Q: The target is a polyhydroxyalkanoic acid system protein from unclassified Bacteroidota, possibly one domain of it.

Target: MADVDITQPHAMSRANAKVAIERVAQDLEAQYGIPYHWDGDTLRFKGKGADGHLDVTDDAARLSIGLNFLLRNTVGADRIRREAEQMLEKHLAQEA

Starting minibinder: NKMSAKELVEEFKKLKEEAKEKGISFDEFLAAQFLFLRSMNKKAKEELKKIVGKMEELVKLFKENPEDYSDEEAEVVAALIEVLKNQ

Predicted complex (target, then binder):
Amino acid sequence: MADVDITQPHAMSRANAKVAIERVAQDLEAQYGIPYHWDGDTLRFKGKGADGHLDVTDDAARLSIGLNFLLRNTVGADRIRREAEQMLEKHLAQEA
Amino acid sequence: NKMSAKELVEEFKKLKEEAKEKGISFDEFLAAQFLFLRSMNKKAKEELKKIVGKMEELVKLFKENPEDYSDEEAEVVAALIEVLKNQ
């Protein structure tokens, strides 16, 4: 079971949702050095003690993150989940 | 809330396996992780200090009773000693 599991609904097109998600991933890569790549409609990432994927469908983004011992016991899964929920809600619920 | 020495060794063993899967030495992997966490935010830095303190306590306990640890566990502790030299 992943340490963080989020399903964020969206009302965008799948293509626009992917653009929004990639902008977040680009910012995280620039800020934290976490590389990512797309596998079809799944964004995959691995690095800095966090690894996982985000599946983009026509109506939702589903995020799964595994955390290593150090991340779980320094930053914490609850904080990472809250920040991820806020980022997804902001970038996917805002259609502007 | 308190993690035993044996439980802590097991958690670092899992990190050693993660480093192996990524093709990175365990020492280098831990050093990079500590640097990253120290740079993230004040809370993460403070929590990492607590983990480093637990690592120091584990090393002390190991040195006092090395026969209580398997060879595999001793290898993990030896790598932690190396990481602590640079902290």
């Amino acid at each position: 079971m992943a340490d963080v599991d989020i399903t964020q609904p969206h009302a965008m097109s799948r293509a626009n949702a992917k653009v929004a998600i990639e902008r977040v991933a680009q910012d995280l890569e620039a800020q934290y050095g976490i590389p990512y790549h797309w596998d079809g409609d799944t964004l995959r990432f691995k690095g800095k003690g966090a690894d996982g994927h985000l599946d983009v469908t026509d109506d939702a983004a589903r995020l799964s993150i595994g955390l290593n011992f150090l991340l779980r016991n320094t930053v914490g899964a609850d904080r990472i989940r809250r920040e991820a929920e806020q980022m997804l809600e902001k970038h996917l619920a805002q259609e502007a | 809330n308190k993690m035993s020495a044996k439980e802590l060794v097991e958690e670092f063993k899992k990190l050693k396996e993660e480093a192996k899967e990524k093709g990175i030495s365990f020492d280098e992997f831990l050093a990079a992780q500590f640097l990253f966490l120290r740079s993230m935010n004040k809370k993460a830095k403070e929590e990492l200090k607590k983990i480093v303190g637990k690592m120091e306590e584990l090393v002390k306990l190991f040195k006092e009773n090395p026969e209580d640890y398997s060879d595999e566990e001793a290898e993990v502790v030896a790598a932690l000693i190396e990481v602590l030299k640079n902290q």

Where do they meet?

A: Three binder helices surround the target's Asn68 to Val75, including hydrophobic Phe69 and Leu70. Target Tyr32, Lys46 and Lys48 flank this patch. Every structure and binding outcome here is computed, not measured.

Q: What is the expected effect of p.Leu48Phe on binding?

A: It is expected to diminish binding greatly. Binder Leu48 in helix 3 rests against target Thr74, which phenylalanine only grazes. The rigid ring probably fits poorly. The starting design remains the incumbent, the best so far.

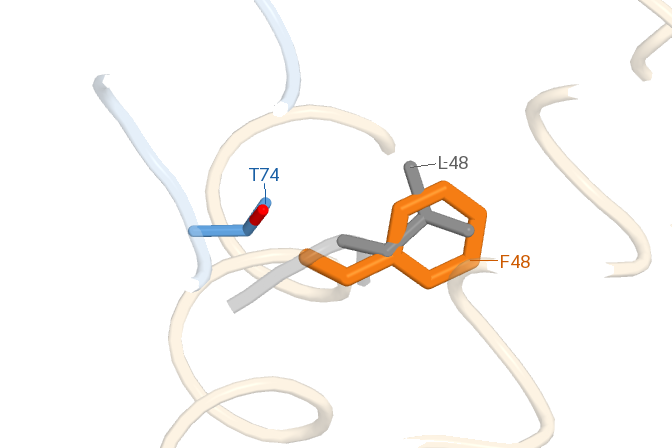
The substitution p.Leu48Phe beside Thr74, with the old side chain gray, the new one orange and target residues blue. Dashes in these pictures mark polar contacts in a single prediction; the text counts only contacts that most of the models share.

Q: With p.Glu18Arg, p.Gln33Trp and p.Leu37Glu, is binding tightened or loosened?

A: Much loosened, by prediction, with no reliable binding arrangement. In the incumbent, Glu18 and Gln33 hydrogen-bond to target Asn68, while Leu37 covers target Leu70 and Thr74. All three change chemistry, so none can be singled out.

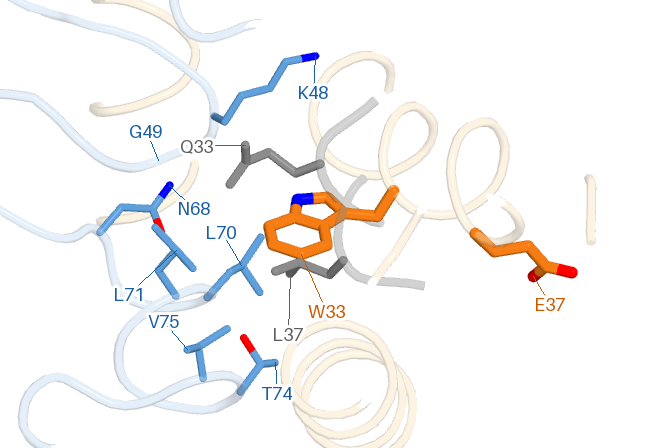
Substitutions p.Gln33Trp and p.Leu37Glu, overlaid on the incumbent's pose, near target Lys48, Asn68, Leu70 and Thr74.

Q: Any binding benefit from p.Gln33Asp?

A: None. It is a large predicted liability, leaving the placement uncertain. Gln33 in helix 2 hydrogen-bonds to the target's Lys48 backbone and Asn68, and touches Leu70. Aspartate is shorter, charged and lacks a side-chain hydrogen-bond donor, so it probably cannot bridge them.

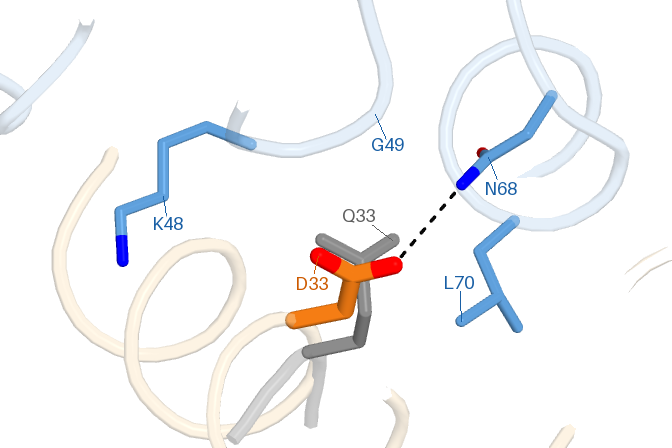
The substitution p.Gln33Asp among target Lys48, Gly49, Asn68 and Leu70.

Q: What should p.Glu11Tyr do?

A: It is expected to weaken binding sharply, and no dependable complex emerges. Glu11 in helix 1 lies against target Phe69 and forms a salt bridge with Arg72. Tyrosine cannot supply that negative charge, a plausible cause.

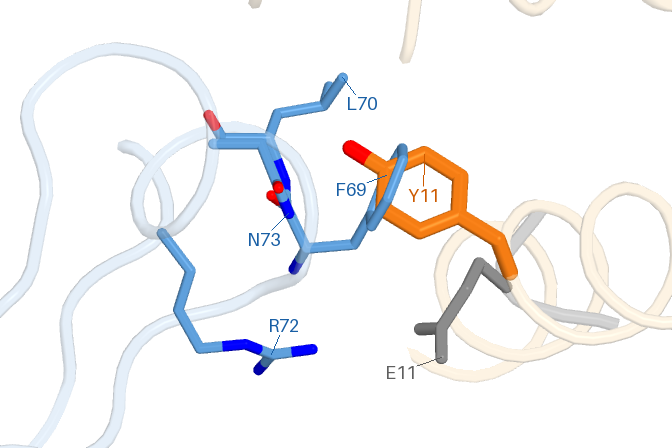
The substitution p.Glu11Tyr, overlaid on the incumbent's pose, near target Phe69 and Arg72.

Q: Does p.Leu30Phe tighten or loosen binding?

A: Neither, in the prediction. The ring in helix 2 meets target Leu70, which leucine hardly reaches, but binder Phe34 loses its contact there. The exchange seems even, and the incumbent stays.

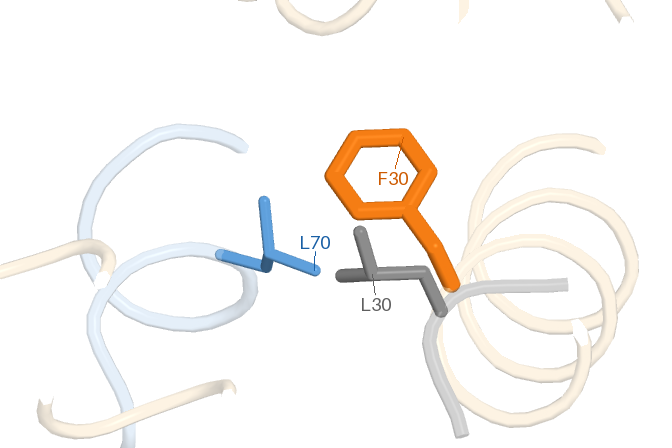
The substitution p.Leu30Phe beside target Leu70.

Q: Any benefit from p.Glu11Met, p.Leu37Phe and p.Glu47Asp?

A: None, they are a major predicted liability, with no trustworthy pose. Methionine forfeits the charge that pairs with target Arg72, phenylalanine adds bulk by Leu70, and aspartate shortens a side chain touching Thr74. Any could contribute.

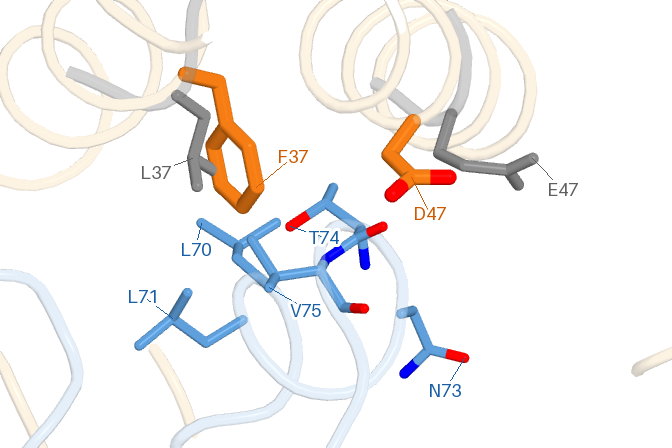
Substitutions p.Leu37Phe and p.Glu47Asp, overlaid on the incumbent's pose, near target Leu70 and Thr74.

Q: What is expected of p.Lys22Trp?

A: Enhanced predicted binding, making this the incumbent. Lys22 in helix 1 touches only target Lys46. Tryptophan spreads across Pro35, Lys46 and Gly47, and binder Glu21 gains a salt bridge to Lys46. Both the broad ring and removing a positive charge beside a lysine may help.

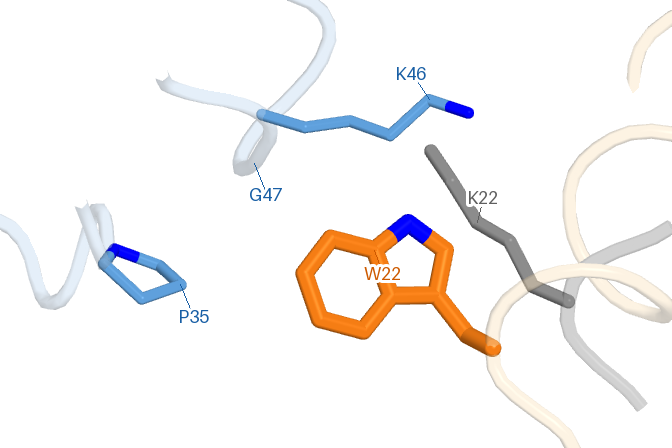
The substitution p.Lys22Trp with target Pro35, Lys46 and Gly47.

Q: With p.Asn41Lys, tighter or looser?

A: Looser, as modelled. The binder's loop residue Asn41 brushes target Arg79, whereas lysine finds no lasting partner, and binder Leu37 loses target Leu70. Repulsion between lysine and arginine is a possible reason.

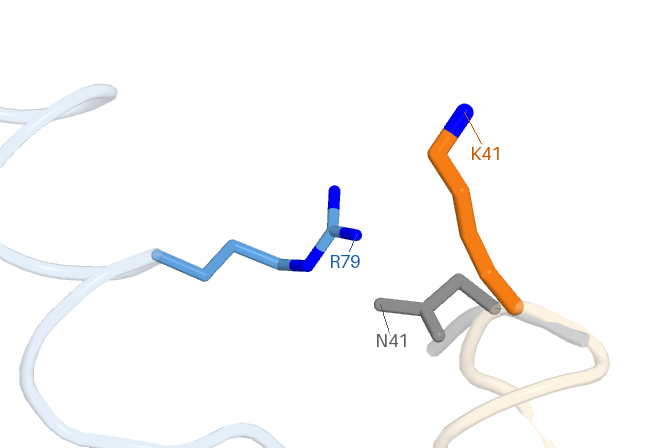
The substitution p.Asn41Lys near target Arg79.

Q: Does p.Leu37Ile bring any benefit?

A: No predicted benefit, no harm. Isoleucine in helix 2 keeps target Leu70 and Thr74 and adds Leu71. Other contacts shift both ways, including loss of the salt bridge to target Arg72. Either aliphatic shape seems acceptable, and the incumbent keeps leucine.

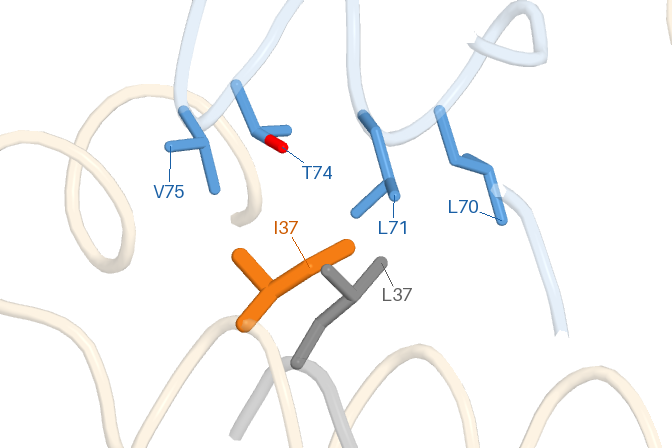
The substitution p.Leu37Ile against target Leu70, Leu71, Thr74 and Val75.

Q: What is the expected effect of p.Glu47His?

A: Essentially no change in predicted binding, so it is not kept. Histidine in helix 3 leans on target Thr74 as glutamate does, suggesting this contact needs no negative charge.

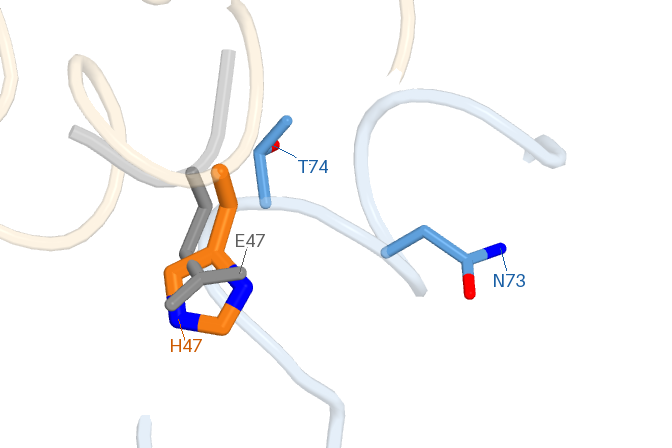
The substitution p.Glu47His beside target Asn73 and Thr74.

Q: Do p.Asn1Glu, p.Leu37Ser and p.Ala44Asn tighten or loosen binding?

A: They loosen it, by prediction. Binder position 1 has no stable contact either way. Ser37 hydrogen-bonds to target Thr74 but gives up Leu70, and Asn44 only skims Thr74, where alanine sits snugly. Lost nonpolar packing is a likely cause, though the substitutions are not separated.

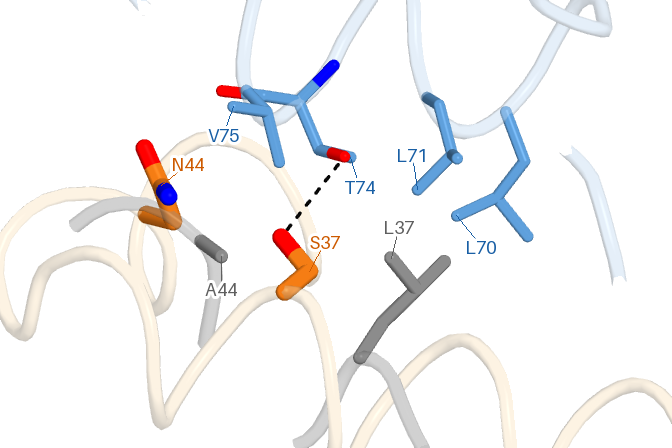
Substitutions p.Leu37Ser and p.Ala44Asn near target Leu70, Thr74 and Val75.

Q: Any gain from p.Leu30Phe, p.Phe36Leu and p.Glu47Leu?

A: None, the predicted loss is large. Phe30 again meets target Leu70 and Leu47 keeps Thr74, but Leu36 loses the ring's contacts with target Tyr32 and Lys48. Since p.Leu30Phe was neutral earlier, position 36 is the leading suspect, though never changed alone.

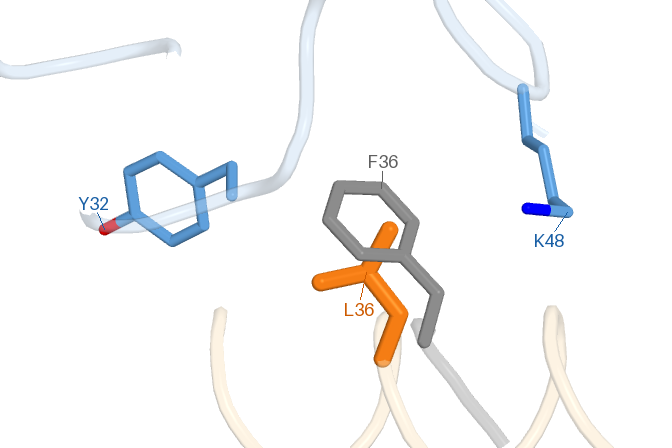
The substitution p.Phe36Leu near target Tyr32 and Lys48.

Q: What should p.Ala31Leu, p.Leu37Ile and p.Glu47Asn do?

A: They are expected to enhance binding, and all three join the incumbent. Ile37 adds target Leu71, Asn47 keeps Thr74 and hydrogen-bonds to its backbone, and binder Ala44 gains target Val75. Position 31 has no consistent contact before or after. Isoleucine alone was neutral, so the new hydrogen bond is an appealing but unproven explanation.

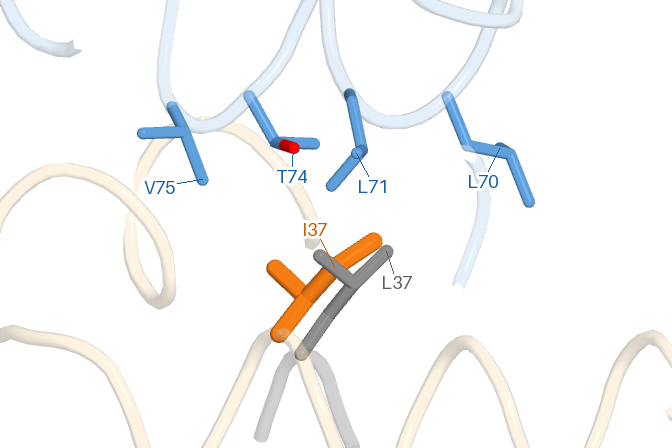
The substitution p.Leu37Ile with target Leu70, Leu71, Thr74 and Val75.

Q: With p.Glu18Asp, p.Phe29Arg and p.Ile37Leu, tighter or looser?

A: Looser, in the model. Asp18 loses glutamate's hydrogen bond to target Asn68, Arg29 loses a faint touch on Asn68, and Leu37 retains isoleucine's partners. Aspartate may be too short, but this round cannot isolate it.

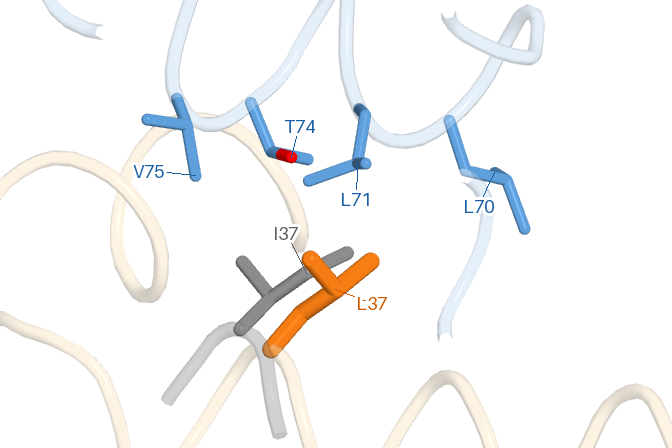
The substitution p.Ile37Leu near target Leu70, Leu71 and Thr74.

Q: Any benefit from p.Met40Leu?

A: Yes, a predicted benefit, and it becomes the incumbent. This helix 2 residue trades target Val75 for Tyr32. Binder Asn41 gains a hydrogen bond to target Arg79, while binder Ala44 loses Val75. Branched leucine may seat the helix end better.

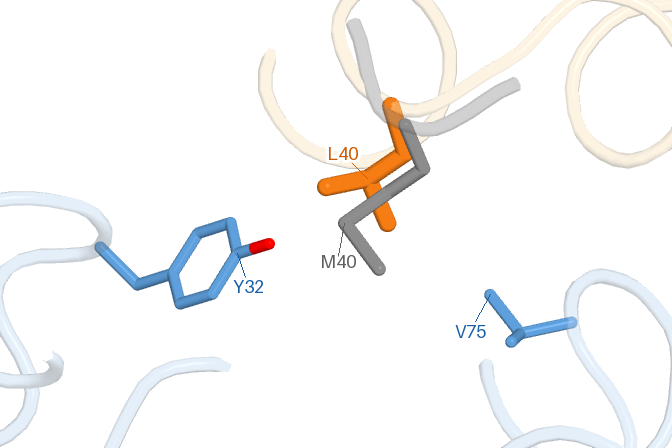
The substitution p.Met40Leu with target Tyr32 and Val75.

Q: What is expected of p.Glu11Asp, p.Phe36Tyr and p.Lys43Tyr?

A: Greatly diminished predicted binding, without a credible pose. Aspartate shortens the reach toward target Arg72, Tyr36 adds a hydroxyl by Tyr32 and Lys48, and Tyr43 replaces a lysine that scarcely meets Thr74. Their individual effects are unresolved.

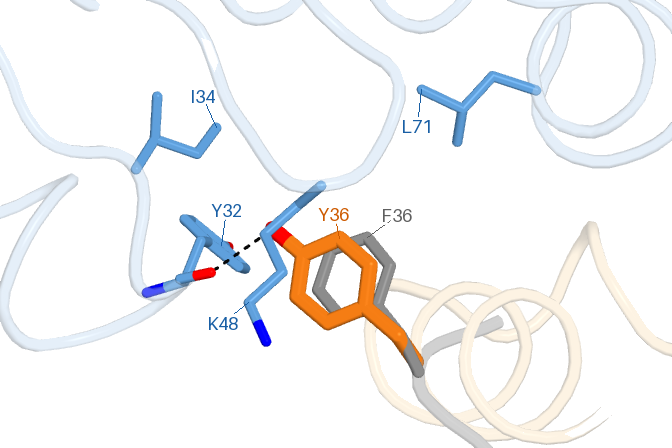
The substitution p.Phe36Tyr, with target Tyr32, Ile34, Lys48 and Leu71.

Q: Which design comes out best?

A: The one carrying p.Lys22Trp, p.Ala31Leu, p.Leu37Ile, p.Met40Leu and p.Glu47Asn. It is predicted to bind far better than the start, with a confidently modelled interface.

Final design: NKMSAKELVEEFKKLKEEAKEWGISFDEFLLAQFLFIRSLNKKAKENLKKIVGKMEELVKLFKENPEDYSDEEAEVVAALIEVLKNQ

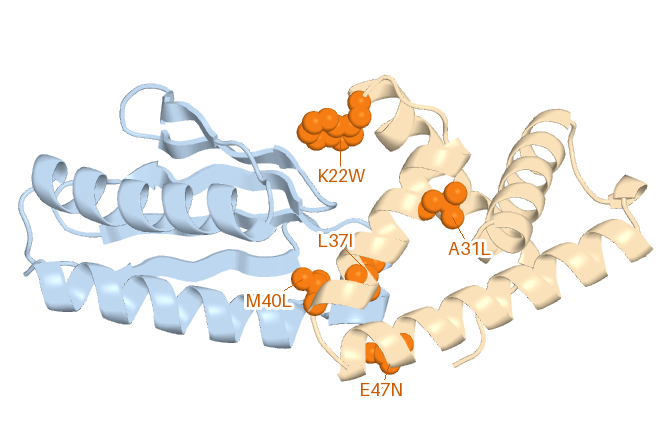
The final complex, target pale blue and binder pale orange, with side chains differing from the start as orange spheres.

Q: What does this target want from a binder?

A: The predictions favor a nonpolar cradle: binder Met3, Leu8, Phe12 and Leu15 around target Phe69, and Phe34, Ile51 and isoleucine or leucine at 37 around target Leu70. Binder Ala44 and Leu48 meet target Thr74. On the flanks, they favor Trp22 over target Lys46 and Gly47, and Phe36 and Leu40 against target Tyr32.

They also favor polar side chains with the reach to pair up: binder Glu11 with target Arg72, Glu18 and Gln33 with Asn68, Glu21 with Lys46, Asn41 with Arg79, and Asn47 with the Thr74 backbone.

On the binder, avoid aspartate at 33, phenylalanine at 48, lysine at 41 and tyrosine at 11, each a predicted loss alone. Other replacements of Glu11, changes to Glu18 or Phe36, and polar or aromatic residues at 37 also look unfavorable, though only in combinations.